A glutamate on a helix, held by both an arginine and a tyrosine of the starting antibody, was the most distinctive residue of this site. It lay in a run of acidic side chains, beside a polar, lysine-bearing patch, on a y4mF family transcriptional regulator from Clostridioides.

Target sequence, possibly a single domain: MYKNLNMFFQHNNMKNVLKSNRKSKKLTQNQLSKLANISQSYISDLEKEYFVHSPTVKQIISLSKALSIEPCELAEYFIEKEIESK

Starting antibody Fv: VH: EVQLLESGGGLVQPGGSLRLSCAASGFTISTSYMSWVRQAPGKGLEWVSSIRIRIGSIYYADSVKGRFTISRDNSKNTLYLQMNSLRAEDTAVYYCARILDILSINPDDMDVWGQGTTVTVSS VL: QAVLTQPASLSASPGASASLTCTLRSGIDLDRYGIYWYQQKPGSPPQYLLRYKSDFDKQQGSGVPSRFSGSKDASANAGILLISGLQSEDEADYYCMIRRSGKNVFGGGTKLTVL

In silico complex, binder last:
Amino acid sequence: MYKNLNMFFQHNNMKNVLKSNRKSKKLTQNQLSKLANISQSYISDLEKEYFVHSPTVKQIISLSKALSIEPCELAEYFIEKEIESK
Amino acid sequence: EVQLLESGGGLVQPGGSLRLSCAASGFTISTSYMSWVRQAPGKGLEWVSSIRIRIGSIYYADSVKGRFTISRDNSKNTLYLQMNSLRAEDTAVYYCARILDILSINPDDMDVWGQGTTVTVSS
Amino acid sequence: QAVLTQPASLSASPGASASLTCTLRSGIDLDRYGIYWYQQKPGSPPQYLLRYKSDFDKQQGSGVPSRFSGSKDASANAGILLISGLQSEDEADYYCMIRRSGKNVFGGGTKLTVL
């Protein structure tokens, strides 16, 4: 039933944490790419409504700083996304 | 209707143990961030412990770490707080709560608090 | 040093506005946290009012009147709960809270008196 992250988000109404916080900062993916030193295509993959792959711990820290998110909260988000993709 | 109902409070001597229960209805705790918060007589709110049940992340206040254990039984939709080595300063009303966070985005979800259960630790 | 500091009491007249502050310890980045606000009346559990992180990341509690609103004062490193059109039933204790490093941290609370 829930074979991809897109179906999971719709069924559970799970917030797309990365995208919503980027938009809250009024940043484009390219602008976030420059702030976090992560390629725009990689950020686009992380923001997809289906699972592509999980960021590294270093990337979580960089994104958390750029988006003003508690690093532990962002880490828990990606852990849950990874668990639900299986 | 979404509800939390605490039980298991009572009078206990210092050094004793007590187990609090929190029965949830109207939602399943298995995907929730569940917390225990206490309030000593005439004092403010003090967070005690939380669990993010889906991933098993558990957190304790420094004042209770090593003495208290949060747990759950998903089949009974119930949260627990095992309190050991109780001290007079643990005297409080203990609330069970579901606190929304960035992962709790269901439009119908909201913070839920129980009515509390009283724990009195005295000789 | 307390992580969150709230004034112990505040008084305001019916129909006026009250601005309740929740000041984060120096060195804690206000922008990083959603500020949760709770109301508690004597003999009752706390009740969730709202959460404010930014204008694009906020939530009003179910049934909470729009005269309750959240904001932030960056110059004071503080979250703000604004209660406009004060009514006698708004007399209560108000707590702020943030989640930091997996732990929930409450302020000491403000007793609001409506004269």
């Amino acid at each position: 039933m829930y074979k991809n992250l897109n179906m999971f988000f719709q069924h559970n109404n799970m917030k797309n944490v990365l995208k919503s916080n980027r938009k809250s900062k009024k940043l484009t993916q390219n602008q976030l790419s420059k702030l976090a030193n992560i390629s725009q295509s990689y950020i686009s993959d992380l923001e997809k409504e289906y699972f592509v792959h999980s960021p590294t711990v270093k990337q979580i820290i960089s994104l958390s700083k750029a988006l003003s998110i508690e690093p532990c909260e962002l880490a828990e988000y990606f852990i849950e996304k990874e668990i639900e993709s299986k | 209707e979404v509800q939390l109902l605490e039980s298991g409070g009572g009078l206990v001597q210092p050094g004793g143990s007590l187990r609090l229960s929190c029965a949830a209805s109207g939602f399943t705790i298995s995907t929730s961030y569940m917390s225990w918060v206490r309030q000593a007589p005439g004092k403010g709110l003090e967070w005690v412990s939380s669990i993010r049940i889906r991933i098993g992340s558990i957190y304790y206040a420094d004042s209770v770490k090593g003495r208290f254990t949060i747990s759950r039984d998903n089949s009974k939709n119930t949260l627990y707080l095992q309190m050991n080595s109780l001290r007079a300063e643990d005297t409080a009303v203990y609330y069970c709560a579901r606190i929304l966070d960035i992962l709790s985005i269901n439009p119908d979800d909201m913070d839920v608090w129980g009515q509390g259960t009283t724990v009195t630790v005295s000789s | 040093q307390a992580v969150l500091t709230q004034p112990a009491s505040l008084s305001a007249s019916p129909g006026a506005s009250a601005s309740l502050t929740c000041t984060l310890r120096s060195g804690i980045d206000l922008d990083r946290y959603g500020i949760y606000w709770y109301q508690q009346k004597p003999g009752s559990p706390p009740q969730y009012l709202l959460r404010y992180k930014s204008d694009f990341d906020k939530q009003q509690g179910s049934g909470v009147p729009s005269r309750f609103s959240g904001s932030k004062d960056a110059s004071a490193n503080a979250g703000i709960l604004l209660i406009s059109g004060l009514q006698s039933e708004d007399e209560a204790d108000y707590y702020c809270m943030i989640r930091r490093s997996g732990k929930n941290v409450f302020g000491g609370g403000t007793k609001l008196t409506v004269l």

Binder residues carry H: or L: for the heavy or light chain, while target residues, such as that glutamate, E76, have no prefix. Numbering is sequential along each chain and follows no antibody scheme. Every structure and binding effect described here was predicted by computation, not measured. Each variant was built on and compared with the reference, the best design up to that point.

H:R54Y/L:S54E ranked worse than the starting design. H:R54 in CDR-H2 had formed salt bridges with E80 and E84, and L:S54 in CDR-L2 had hydrogen-bonded to S24. The variant could not be placed reliably, but tyrosine's lack of a positive charge may have contributed.

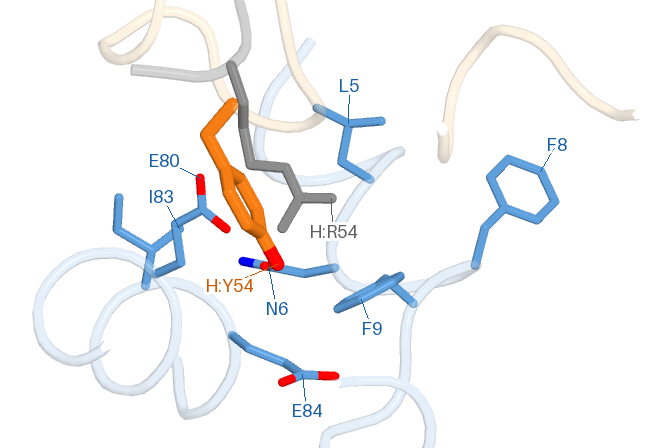
H:R54Y near target E80, I83 and E84, with the old side chain in gray, the new one in orange and target residues in blue. Dashes in these pictures mark polar contacts in a single prediction; only those that persist from model to model count as bonds in the text.

H:I102L/L:K53Q was a poorer predicted binder. H:I102 in CDR-H3 had rested against V17 and E73, while L:K53 had hydrogen-bonded to N21 and the S68 backbone. With the new geometry uncertain, altered packing and the loss of the lysine both remained possible causes.

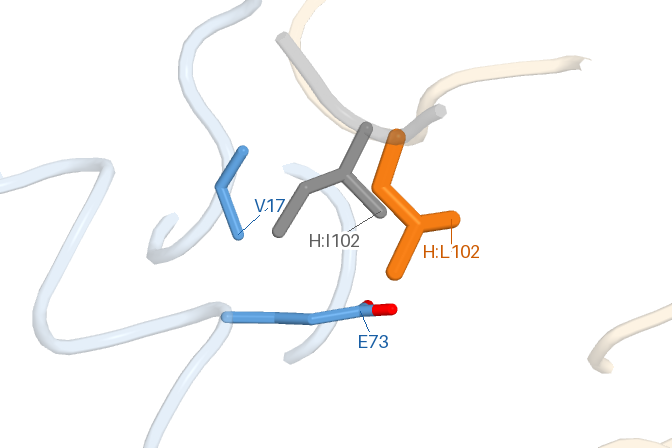
H:I102L with target V17 and E73.

L:R32H/L:D57N was predicted to impair binding. L:R32 in CDR-L1 had lain along the S68–E70 loop, and L:D57 had paired with K15. No dependable model emerged, although a neutral amide could not have kept that salt bridge.

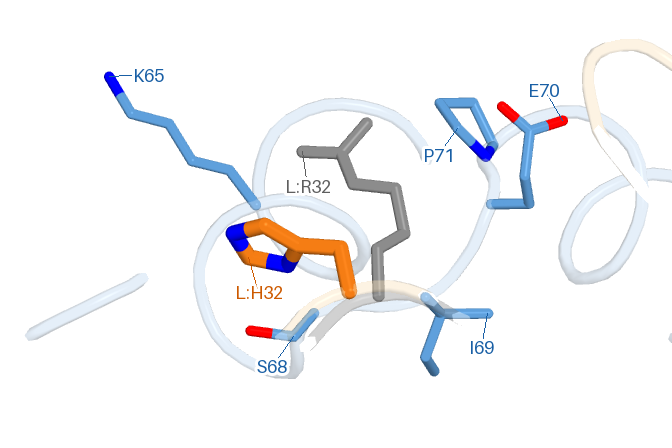
L:R32H, laid onto the earlier design's pose, with target S68, I69 and E70.

With L:K53S/L:S101K the design ranked worse. Serine was probably too short for the bonds L:K53 had made to N21 and S68. L:S101 in CDR-L3 had bound E70 through its backbone, and the variant's placement was too uncertain to show what lysine did there.

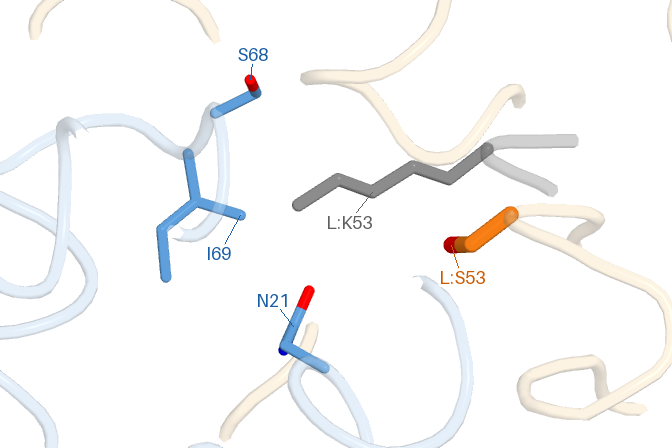
L:K53S with target N21, S68 and I69.

H:I105V/L:R32F improved the modelled interface and became the reference. H:I105 had only grazed N13, M14 and K15, whereas the smaller valine made a main-chain hydrogen bond with N13. L:F32 covered the same S68–E70 loop as the arginine. Either a closer approach of CDR-H3 or a flat ring against that loop could have been responsible.

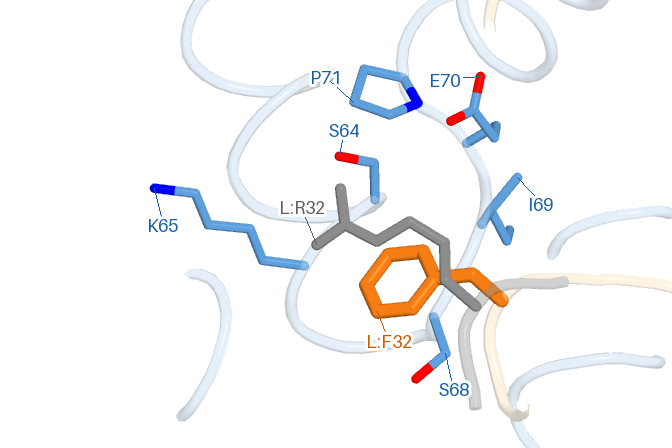
L:R32F with target K65, S68, I69 and E70.

H:I55R/H:S104W left predicted binding about the same and was not kept. Tryptophan reached Y77 and E80, where serine had merely brushed K15, but arginine gave up the contacts of H:I55 with E76 and I79. Nearby, E73 gained polar partners while H:I102 lost its packing, so gains and losses may have cancelled.

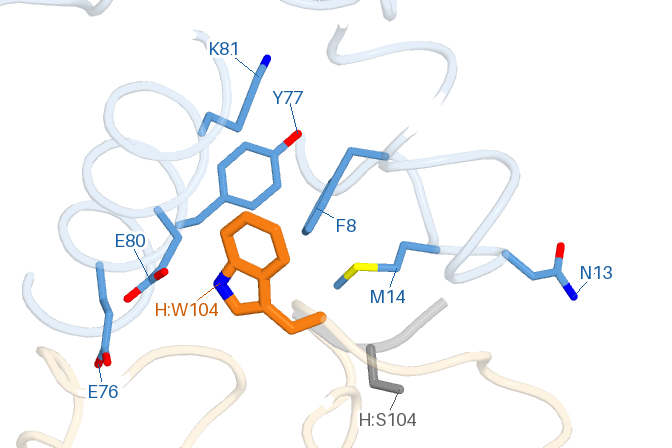
H:S104W with target Y77, E80 and their neighbours.

H:R52H/H:R54M/H:L103E ranked far worse. The arginines had formed salt bridges with E76, E80 and E84, and H:L103 had sat against E76, Y77 and E80. The complex could not be modelled with confidence. Removing two positive charges and adding a negative one probably suited this acidic helix badly.

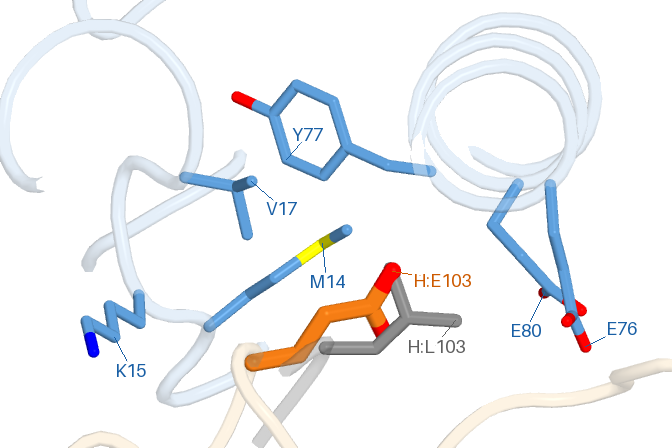
H:L103E with target V17, E76, Y77 and E80.

The single substitution L:D31G gave a poorer predicted binder. Aspartate had paired with K25 and touched S68, whereas glycine hardly reached S68. Hydrogen bonds from L:Y33 to E70 and L:K53 to N21 also disappeared, and new contacts by L:F56 did not compensate. The aspartate thus appeared to help seat the light chain.

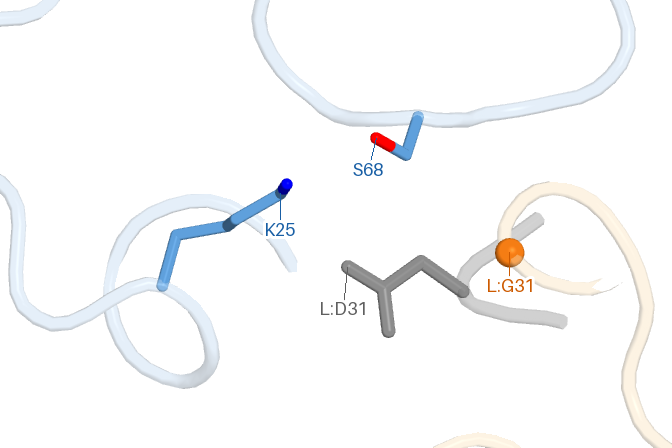
L:D31G with target K25 and S68.

H:N106S/L:F56L ranked level with the reference, which stayed in place. Serine still touched N13 but lacked the asparagine's hydrogen bond, and leucine kept S24 while losing K23. Neither the amide nor the ring seemed essential.

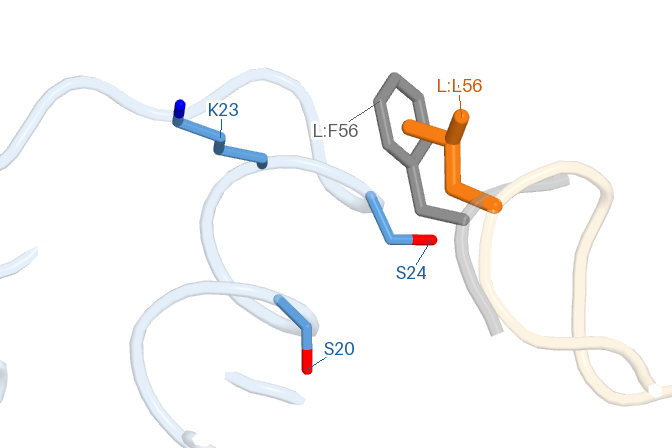
L:F56L with target S20, K23 and S24.

H:S57N/H:D101S was predicted to improve binding and was carried forward. H:D101 had made no lasting contact, but serine there hydrogen-bonded to E73. H:N57, like its predecessor, only skimmed E76. Exchanging a carboxylate for a hydroxyl near a glutamate was the likelier explanation, though neither substitution was tried alone.

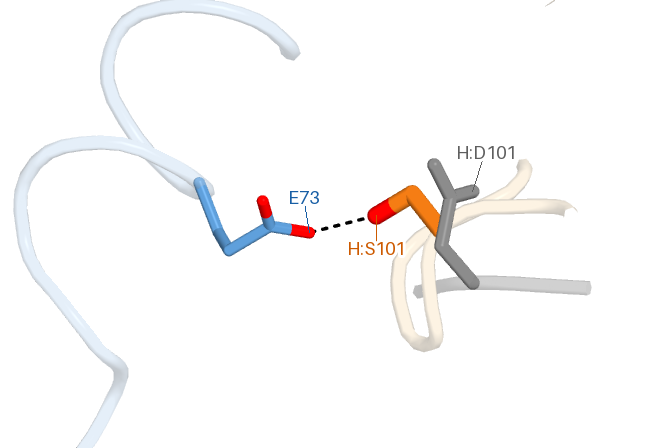
H:D101S with target E73.

H:R52N/H:Y59T/L:F32A made little difference to the ranking and was set aside. Asparagine replaced the arginine's salt bridges to E76 and E80 with hydrogen bonds, and threonine lost the tyrosine's bond to E76. Alanine kept I69 and bonded backbone to backbone with E70. A new salt bridge from L:R99 to E76 may have helped cover the losses.

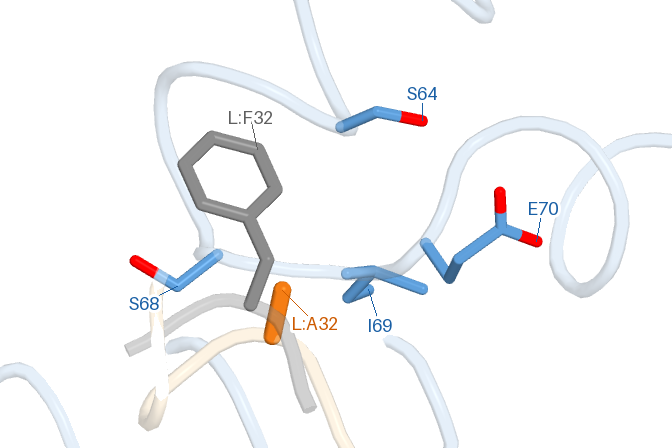
L:F32A with target S64, S68, I69 and E70.

H:S104D produced a better predicted binder, which became the reference. Serine and aspartate both made only marginal contact with K15, so the contacts did not explain the gain. Longer-range attraction to that lysine was one possibility.

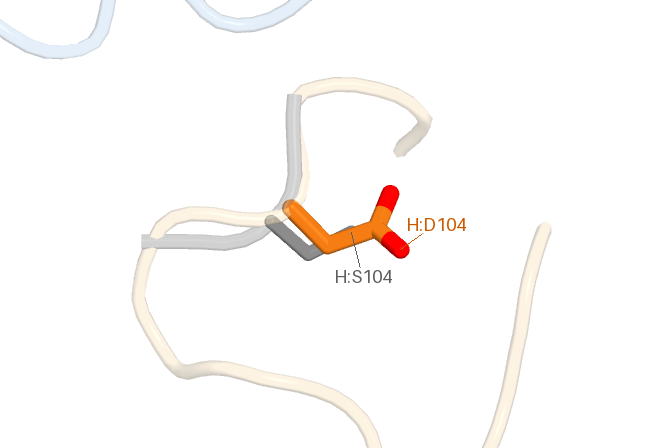
H:S104D, with no target residue close enough to be drawn.

With H:V105Q/L:F32N the modelled interface deteriorated sharply. Valine had by now been touching M14 and making a main-chain hydrogen bond with K15, whereas glutamine merely leaned on K15. Asparagine kept S68 but lost I69 and the backbone bond to E70, and CDR-H2 lost some packing. The polar amides may have unseated two backbone anchors at once.

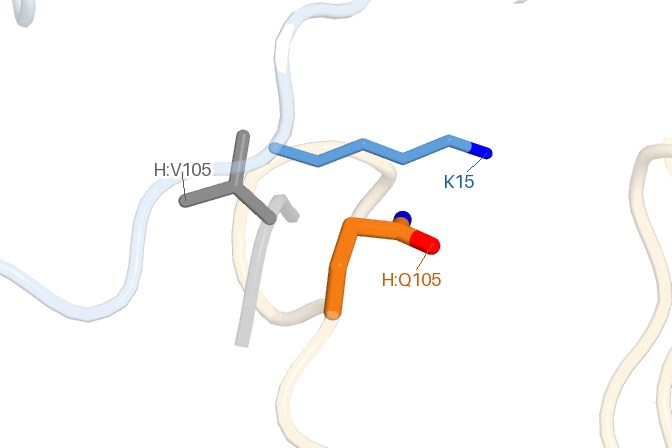
H:V105Q with target K15, the old binder laid onto the new pose.

H:D108T/H:M110E/L:R100H ranked better and was adopted. Neither heavy-chain position held the target before or after, and L:H100 stayed at the fringe of E70, as the arginine had. Elsewhere, L:D31 and L:S54 gained hydrogen bonds to S68 and S24, and L:F32 settled against E70, while H:R54 lost E80. The benefit was probably indirect, perhaps through loop positioning.

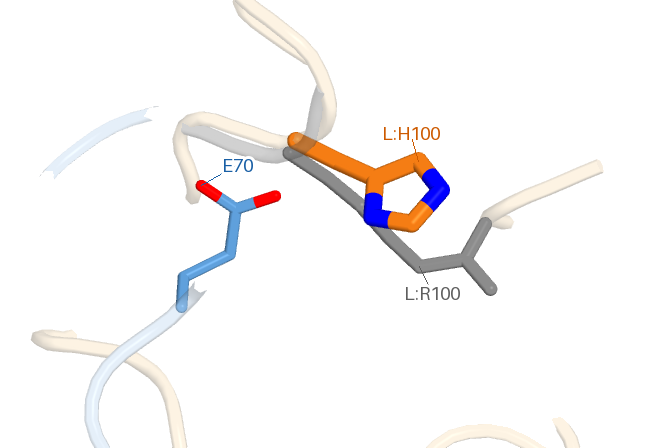
L:R100H with target E70.

L:R99W was predicted to impair binding severely. Tryptophan still touched E73 but could not form the arginine's salt bridge. H:R52 also lost its pairing with E80, and both it and H:I55 lost packing against E76. Bulk apparently could not stand in for positive charge here.

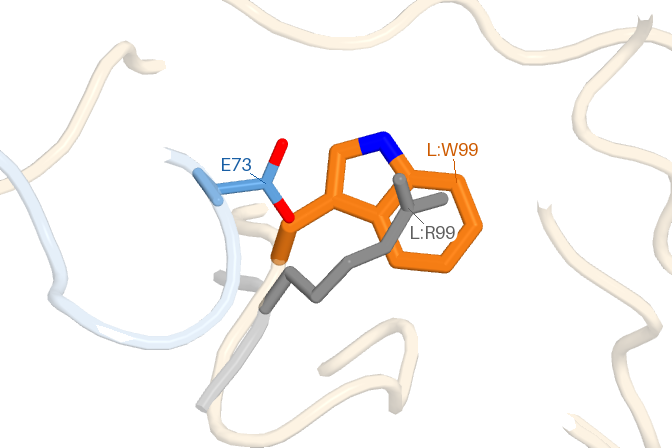
L:R99W with target E73.

L:F32L/L:S54P was a far poorer predicted binder. Leucine retained the phenylalanine's contacts except K65, while proline lost the serine's hydrogen bond to S24. The bonds from L:D31 to K25 and S68, and from the H:I102 backbone to K15, also went. Proline may have distorted CDR-L2, but its effect was not separated from the leucine's.

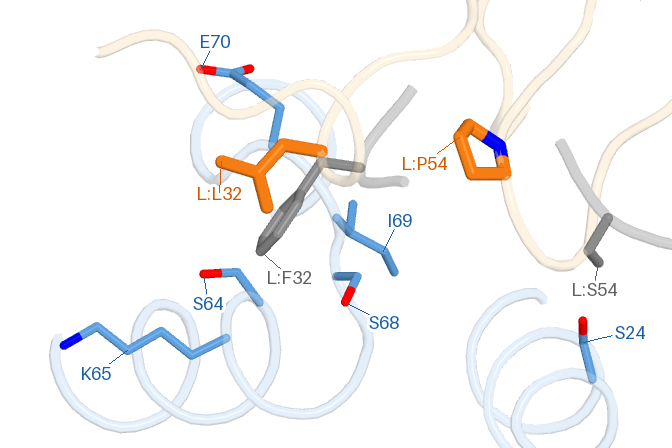
L:F32L/L:S54P with target S24, K65, S68, I69 and E70.

The best design overall carried H:S57N/H:D101S/H:S104D/H:I105V/H:D108T/H:M110E and L:R32F/L:R100H. It ranked far better than the start, and its interface was predicted with confidence.

Final sequence: VH: EVQLLESGGGLVQPGGSLRLSCAASGFTISTSYMSWVRQAPGKGLEWVSSIRIRIGNIYYADSVKGRFTISRDNSKNTLYLQMNSLRAEDTAVYYCARILSILDVNPTDEDVWGQGTTVTVSS VL: QAVLTQPASLSASPGASASLTCTLRSGIDLDFYGIYWYQQKPGSPPQYLLRYKSDFDKQQGSGVPSRFSGSKDASANAGILLISGLQSEDEADYYCMIRHSGKNVFGGGTKLTVL

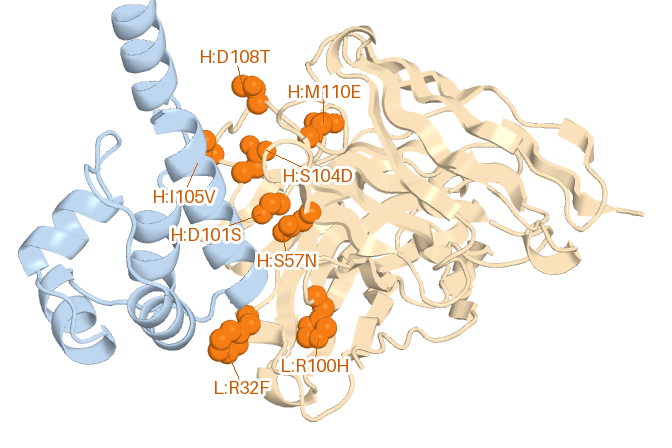
The whole final complex, with the target in pale blue, the binder in pale orange and side chains that differ from the start as orange spheres.

The predictions favored positive charges and hydrogen-bond donors along the acidic helix from E73 to E84. The clearest case was L:R99 against E73, which also accepted a hydrogen bond from H:S101. H:R52 and H:R54 supplied further salt bridges, although asparagine at H:52 was tolerated in one combination. Nonpolar H:L103 lay among V17, I69, L74 and Y77. Toward the target's lysines the preferred charge reversed, with aspartate at L:31 for K25 and at H:104 near K15, which also paired with L:D57.

On the target's loops, the models favored nonpolar side chains that allowed backbone pairing: valine at H:105 beside M14 and K15, and phenylalanine at L:32 over S68–E70, where alanine also passed in combination. They argued against removing the charge of L:R99 or L:D31. Less certainly, because these came in groups, they also disfavored losing both CDR-H2 arginines while making H:103 acidic, replacing L:K53, placing amides at H:105 and L:32, and putting proline or glutamate at L:54.